# Fitting a nanobody to a SnoaL-like domain

The surface covered by this nanobody had two parts: a helical face mixing hydrophobic and charged side chains, and a neighbouring strand with backbone groups available for hydrogen bonding. Both belonged to the target, a SnoaL-like domain-containing protein from Cyanophyceae. Every structure and effect on binding described here came from computation, not experiment.

Target sequence: MKLQNQSVYKYSIESKISLHSIVLNYYQLIDEQKINEVLNLFSETASYARCEEVFSGIKALENFYKNERKITGHHEIKNLWIIGRTAIVEGIFRGKGADGKPKKVSFADFFTFNDEGKVQNRRTYLMLGGSYVKA

Starting nanobody: QVQLQESGGGLVQPGGSLRLSCAASGSISKYSIMGWYRQVPGKERELVATIDTFDNADFADSARGRFTISRGNAKNTVYLQMNNLKPEDTAVYYCWSLAVVRGFRETWGQGTQVTVSS

Predicted structure:
């Protein structure tokens, strides 16, 4: 049964509100190191791409978040856009690296969501590698 | 805990304009979404417009093109500018806020009456 235009529009706005909330909740949960709750946001078949790595499936994501991710700090979100089932984030991470030293890095995240509102894909770009372009 | 106070409602002729204000006070969440719902007696509240902390706005079809939503300089006040008002815009308008951290916490204002009549 197809929805009426008013119902579809109203549902669409509520969908954007829901995805907006999920994305911001992700950053709060990860800043608080509530890793199991972070993992619950992802689908079983989700993938996460960062740098030159791709983590495929929930088991790979669990290993990354629980055992490999060594940073601590705070994500300050500067912009968040929702386009269909894609969320685009710009922000600044401030905290400590794995070596315990202060780190500040600008980042972008792309989240795509499946029909159940779970993260299906996440991709992170870090504003690093200045020597790639200039010596 | 946030508190919301609306103002700016009143009686206006068809085609006229009104500007509603909502002042938020108390423990305001950094990433809250704010907006406006309206309710005609005997019907459910319906969403009119929202604005997030990044100034992205969304509108119901009945409001798109006639209404705008914005934040004040201090970011704790939200305005709904309503232009080209029609009799069917007559309703109680409620300011609404959603805190999006640690689940969802809604807060509602007391409402302000908007009446569009000759």
């Amino acid at each position: 049964m197809k929805l009426q235009n008013q119902s579809v529009y109203k549902y669409s706005i509520e969908s954007k509100i829901s995805l907006h909330s999920i994305v911001l909740n992700y950053y709060q949960l990860i800043d608080e190191q509530k890793i199991n709750e972070v993992l619950n946001l992802f689908s079983e078949t989700a993938s996460y791409a960062r740098c030159e790595e791709v983590f495929s499936g929930i088991k790979a994501l669990e290993n990354f978040y629980k055992n490999e991710r060594k940073i601590t700090g705070h994500h300050e979100i500067k912009n968040l856009w929702i386009i269909g089932r894609t969320a685009i984030v710009e922000g600044i991470f401030r905290g400590k690296g794995a070596d315990g030293k202060p780190k500040k890095v600008s980042f972008a995240d792309f989240f795509t969501f499946n029909d159940e509102g779970k993260v299906q894909n996440r991709r992170t770009y870090l504003m690093l590698g200045g020597s790639y372009v200039k010596a | 805990q946030v508190q919301l106070q609306e103002s700016g409602g009143g009686l206006v002729q068809p085609g006229g304009s009104l500007r509603l204000s909502c002042a938020a006070s108390g423990s305001i969440s950094k990433y809250s979404i704010m907006g406006w719902y309206r309710q005609v007696p005997g019907k459910e509240r319906e969403l009119v417009a929202t604005i997030d902390t990044f100034d992205n706005a969304d509108f119901a079809d009945s409001a798109r093109g006639r209404f705008t939503i914005s934040r004040g300089n201090a970011k704790n006040t939200v305005y709904l500018q309503m232009n080209n008002l029609k009799p069917e815009d007559t309703a109680v308008y409620y300011c609404w806020s959603l805190a999006v951290v640690r689940g969802f916490r809604e807060t509602w204002g007391q409402g302000t009456q908007v009446t569009v009549s000759s």

Residues are numbered sequentially along each chain, not by an antibody scheme. Each variant was made from, and compared with, the incumbent, the best design so far. All substitutions were in the binder.

## The CDR loops along the strand and helix

The first variant carried Tyr31Phe and Phe54Ala, and was predicted to be a far looser binder than the starting design. In CDR1, Tyr31 had rested against the target's Leu24 and Ile77 and hydrogen-bonded to the Ile77 backbone. In CDR2, Phe54 had covered the target strand from Ile77 to Leu80. With a hydroxyl and a ring removed together, the binder could not be placed reliably, and the blame could not be divided.

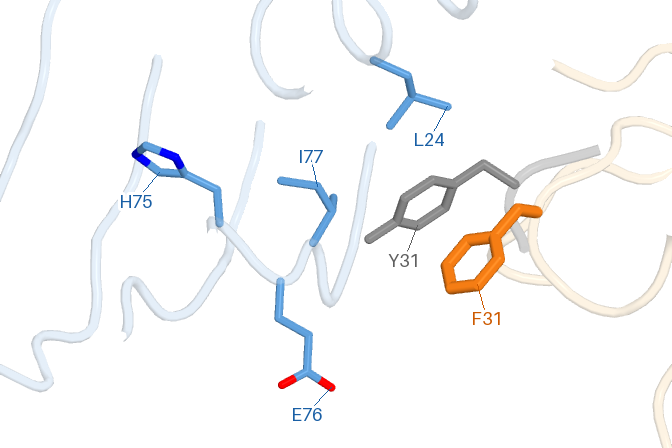
Tyr31Phe overlaid on the earlier pose near target Leu24 and Ile77, with the old side chain gray, the new one orange and target residues blue. Each close-up shows one of several predicted models, with close polar atoms joined by dashes; some don't hold up in repeat predictions, and the text doesn't count them.

Introducing Phe54Ile and Val100Ile greatly weakened predicted binding. Val100, in CDR3, had sat against the target's Ser21 and Leu24. Both replacements were hydrophobic, yet no dependable pose emerged, suggesting that shape mattered at one or both sites.

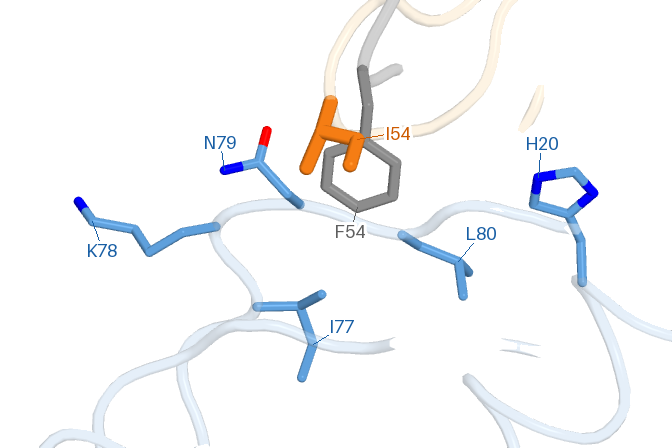
Phe54Ile beside target His20 and the strand from Ile77 to Leu80.

Given Phe59Val, the binder was expected to bind better, and this variant became the incumbent. Either side chain at this CDR2 position only grazed the target's Ile13, while elsewhere the binder's Val100 gained contact with target Asn25. A small shift in seating was possible, but the local contacts did not explain the gain.

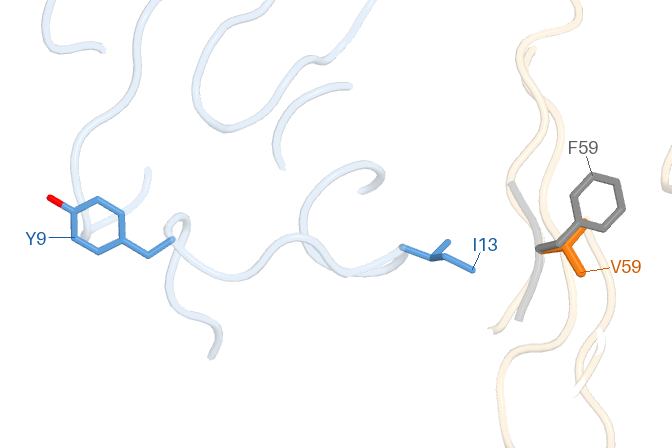
Phe59Val near target Tyr9 and Ile13.

Set against the new incumbent, the Phe54Leu variant was far inferior in modelled binding. It had no reliable pose. Leucine is hydrophobic but branched, so it probably could not reproduce the broad, flat contact of the ring along the strand.

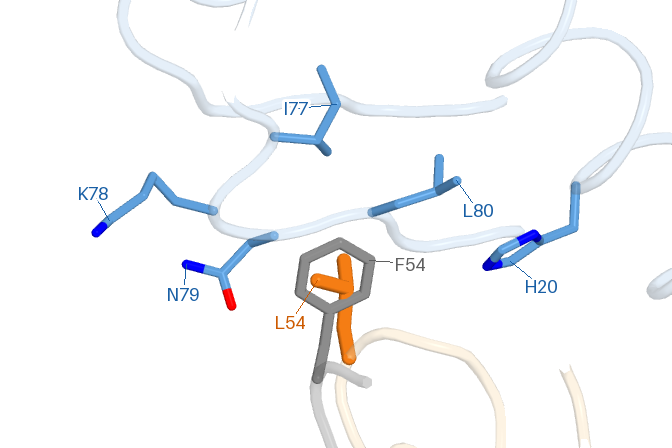
Phe54Leu beside target His20 and Ile77 to Leu80.

Tyr31Asn with Val59Phe was classed as strongly reducing predicted affinity. The pair undid the earlier gain at position 59 and left the binding mode uncertain. Asparagine can form hydrogen bonds, but was probably too short to reach the target backbone as tyrosine had.

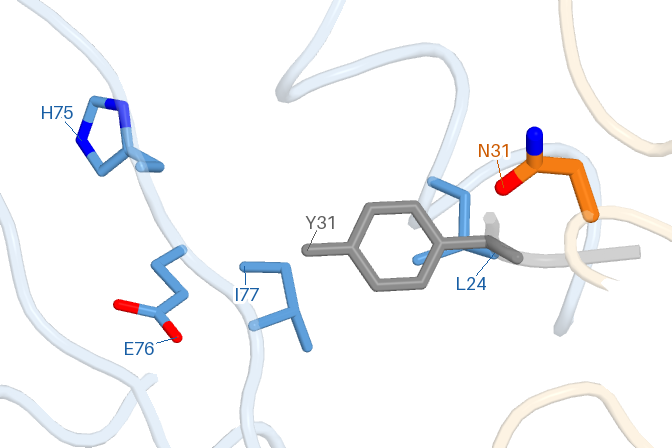
Tyr31Asn near target Leu24 and His75 to Ile77.

Next came Phe54Leu with Arg102Asp versus the incumbent: the variant was computed to bind far more weakly. Arg102, in CDR3, had formed a salt bridge with the target's Glu32 while lying near its like-charged Lys34. Aspartate would reverse both relationships, but no trustworthy pose emerged, and Phe54Leu had caused a large loss by itself.

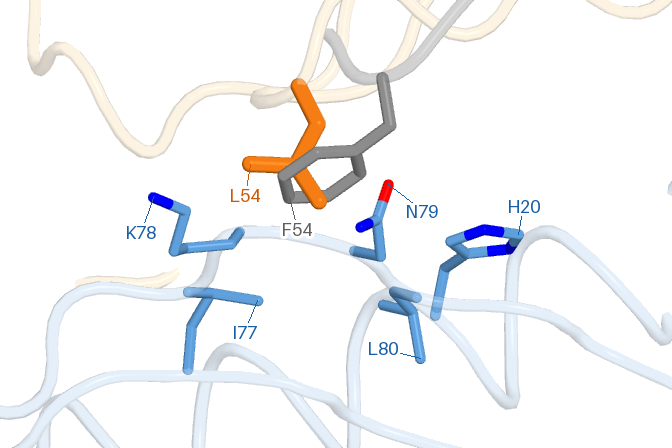
Phe54Leu with target His20 and the strand residues Ile77 to Leu80.

The variant combining Phe54Ile and Arg102Lys was a far looser binder in the predictions. Lysine preserved the positive charge, yet the complex again could not be modelled with confidence. The missing ring at position 54 was the likelier cause.

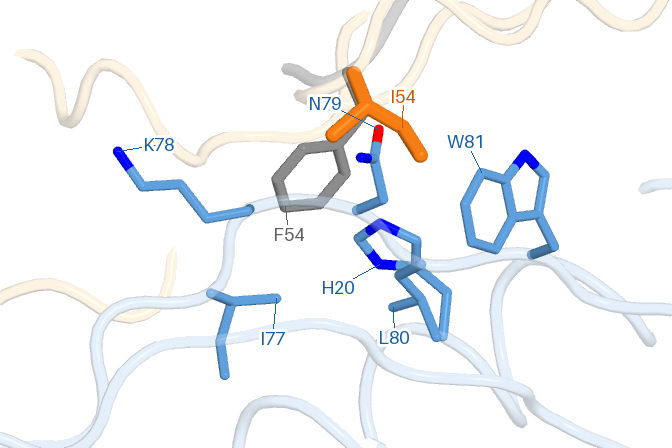
Phe54Ile overlaid on the earlier pose, beside target His20 and Ile77 to Trp81.

When Tyr31Phe was introduced alone, predicted binding weakened sharply. Only a hydroxyl had gone, and with it went any reliable pose. This pointed to the hydrogen bond with the target's Ile77 backbone as an anchor, since such bonds help fix orientation as well as distance.

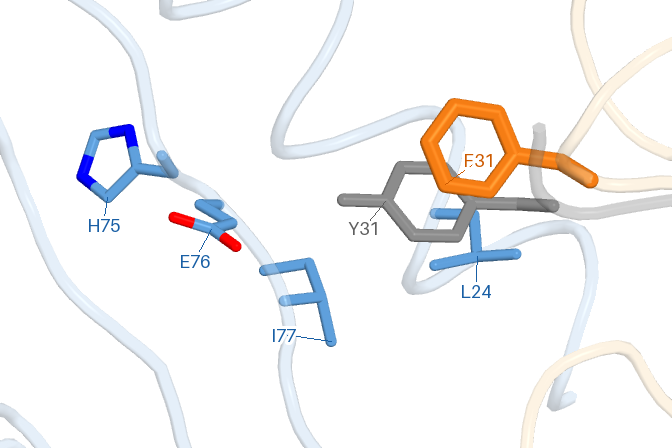
Tyr31Phe near target Leu24, His75, Glu76 and Ile77.

## Charged and polar contacts around the site

With Tyr31Arg, the binder was expected to bind worse. Arginine lay against the target's Leu24 and Tyr27, hydrogen-bonded to its Gln28 and His75 backbone, and formed a salt bridge with its Asp31. Those contacts may have made the loss milder than with phenylalanine, but apparently did not replace tyrosine's hold on Ile77.

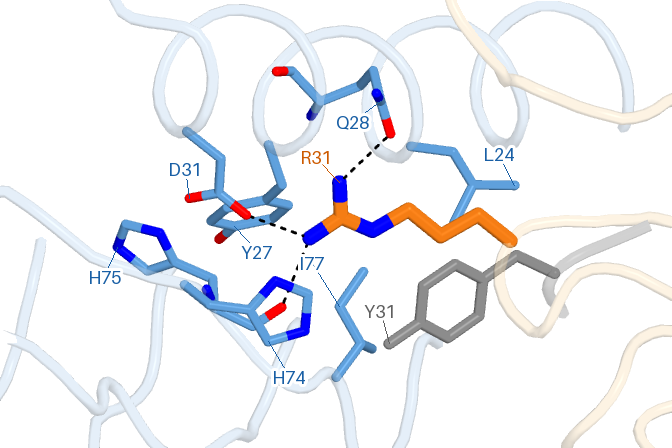
Tyr31Arg among target Leu24, Tyr27, Gln28, Asp31 and His75.

Compared with the incumbent, the variant with Val59His and Arg102Lys was about equal in modelled binding, and was not kept. Histidine brushed the target's Ile13 as valine had, while lysine lost the salt bridge and only skimmed target Gln28 and Glu32. Unless the substitutions offset each other, that bridge contributed little.

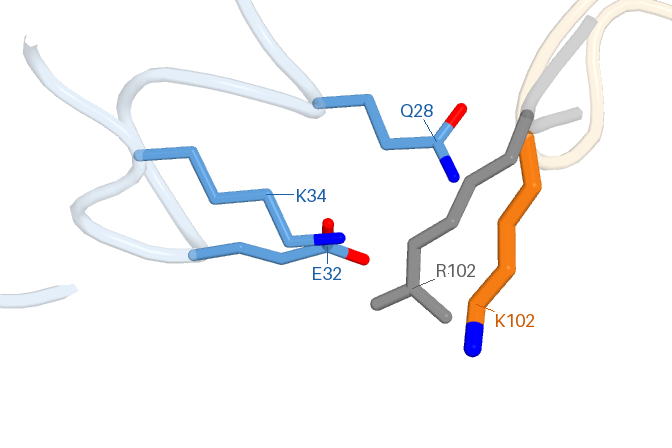
Arg102Lys near target Gln28, Glu32 and Lys34.

Phe54Leu with Asp58Gly counted as a large loss of predicted affinity. Asp58, in CDR2, had touched the target's Ile13 and paired with its Lys16, contacts that call for a side chain. No credible pose remained, but Phe54Leu alone did that too, so the cost of glycine stayed unknown.

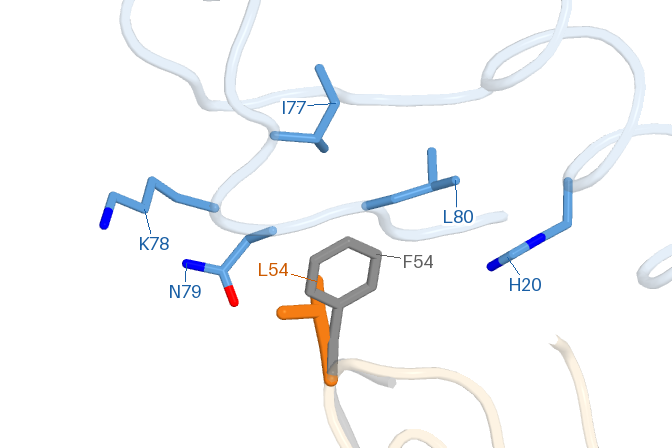
Phe54Leu overlaid on the earlier pose, near target His20 and Ile77 to Leu80.

Then came Asn56Trp with Asp58Glu versus the incumbent: computed binding was far weaker. Asn56, in CDR2, had hydrogen-bonded to the target's Leu80 backbone. Tryptophan may have been too bulky there, or the longer glutamate may have fitted poorly against target Lys16. Without a reliable pose or separate substitutions, either remained possible.

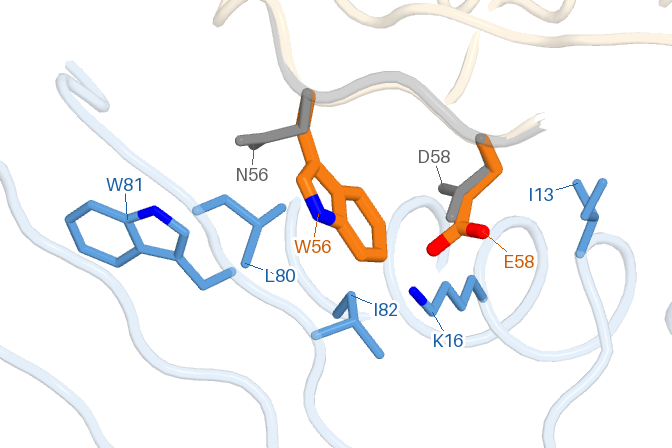
Asn56Trp and Asp58Glu overlaid on the earlier pose, near target Ile13, Lys16 and Leu80.

The variant pairing Tyr31Phe with Glu106Ser was predicted to be a far looser binder. Phe31 kept contact with the target's Leu24 but lost both the packing and the hydrogen bond at Ile77, supporting the anchor idea. The binder's Val100 also left target Asn25. Position 106, in CDR3, scarcely reached the target's Met1 before or after.

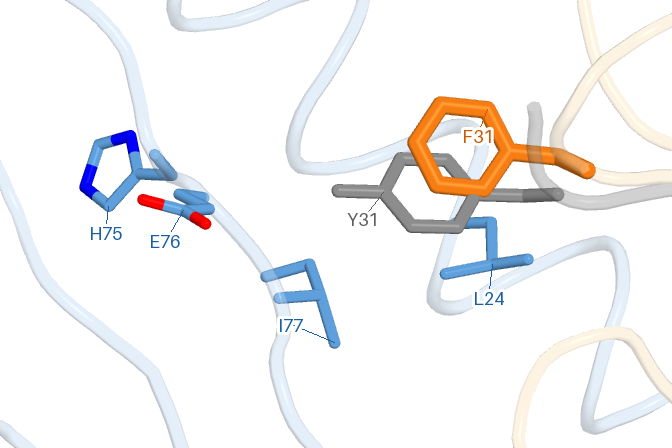
Tyr31Phe beside target Leu24 and the strand from His75 to Ile77.

## CDR3 and CDR1 around the target's Leu24

Introducing Val101Gln and Phe104Gly improved predicted binding, and both were carried forward. Val101 had only grazed the target's Gln28, whereas glutamine packed against Leu24 and Gln28 and hydrogen-bonded to the Leu24 backbone. Glycine gave up Phe104's contacts with target Ser21 and Asn25, and the binder's Val100 also lost touch with Asn25. Longer reach at 101, a freer CDR3 loop at 104, or both may have outweighed those losses.

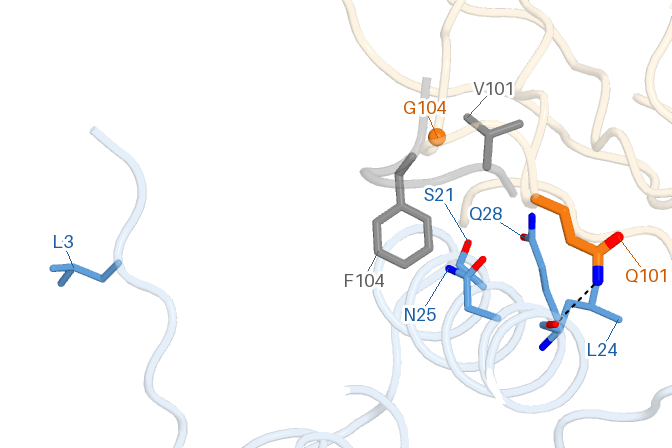
Val101Gln and Phe104Gly near target Ser21, Leu24, Asn25 and Gln28.

Given Tyr31Lys, the binder was expected to bind far worse. Lysine found no lasting partner, so positive charge alone did not reproduce arginine's contacts. The binder seemed to shift: its Thr50 met target Ile17, its Thr53 and Phe54 engaged target His20, and its Val100 left target Ser21.

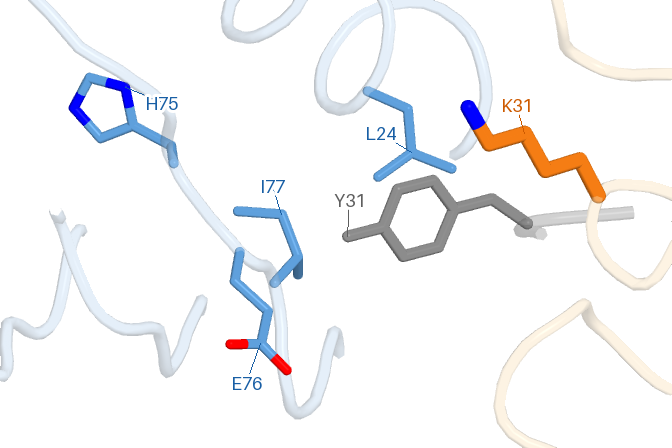
Tyr31Lys near target Leu24 and His75 to Ile77.

Set against the incumbent, the variant with Gln101Leu and Gly103Tyr was superior in modelled binding and replaced it. Leucine kept the packing against the target's Leu24 and Gln28 without glutamine's hydrogen bond. Tyrosine settled against target Asn25, where glycine had made no stable contact, and the binder's Val100 backbone gained a hydrogen bond to that same residue. Fuller coverage of the helix plausibly helped, though neither substitution was tested alone.

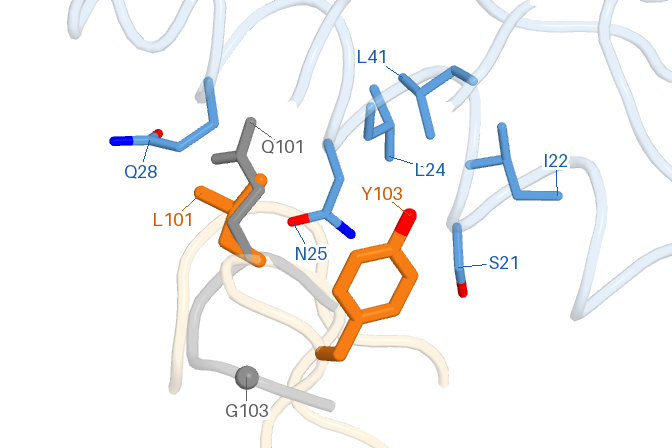
Gln101Leu and Gly103Tyr near target Leu24, Asn25, Gln28 and Leu41.

Tyr31Ser was classed as greatly reducing predicted affinity. Serine offered a hydroxyl but made no persistent target contact, presumably lacking the reach that tyrosine's ring provided. The binder's Thr53 replaced Asp52 in hydrogen-bonding to target His20, its Phe54 touched target Leu24, and its Asp58 lost packing against target Lys16.

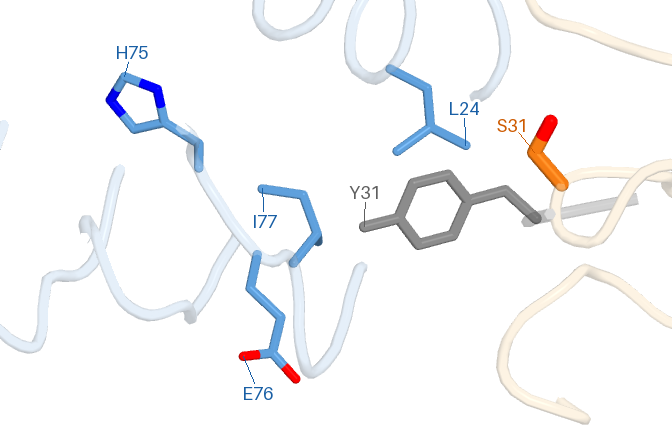
Tyr31Ser near target Leu24, His75, Glu76 and Ile77.

## The interface as a whole

The best design carried Phe59Val, Val101Leu, Gly103Tyr and Phe104Gly. It had a confidently modelled interface and was predicted to bind far better than the starting nanobody.

Final sequence: QVQLQESGGGLVQPGGSLRLSCAASGSISKYSIMGWYRQVPGKERELVATIDTFDNADVADSARGRFTISRGNAKNTVYLQMNNLKPEDTAVYYCWSLAVLRYGRETWGQGTQVTVSS

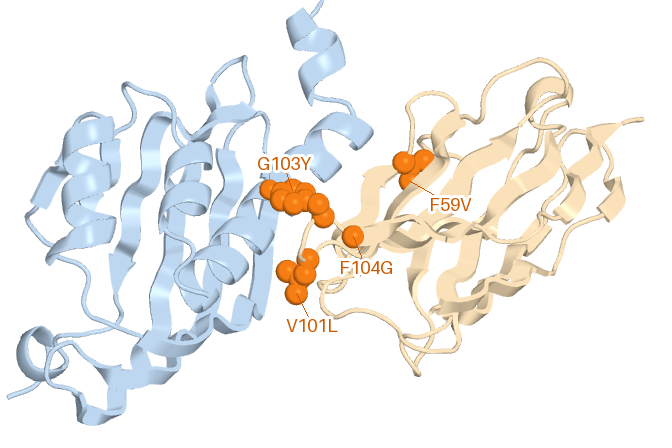
The whole final complex, with the target pale blue, the binder pale orange and side chains that differ from the start as orange spheres.

The predictions favored two aromatic anchors at the target strand. Binder position 31 needed tyrosine, apparently for both its ring and its hydroxyl, and position 54 needed phenylalanine over the aliphatic residues tried. Around them, the best design kept Asn56 at the target's Leu80 backbone and Asp58 at its Lys16, though neither was changed alone. The binder's Ile33, Leu47, Thr50, Asp52 and Trp96 covered the helix from Ile13 to His20 and went untested.

The room for improvement lay at position 59, where valine beat phenylalanine, and in CDR3, where the favored combination put Val100, Leu101 and Tyr103 against the helix, with glycine at 104. The Arg102 salt bridge looked negotiable. What the predictions warned against was replacing either anchor, even with a seemingly conservative substitution or one that offered new polar contacts.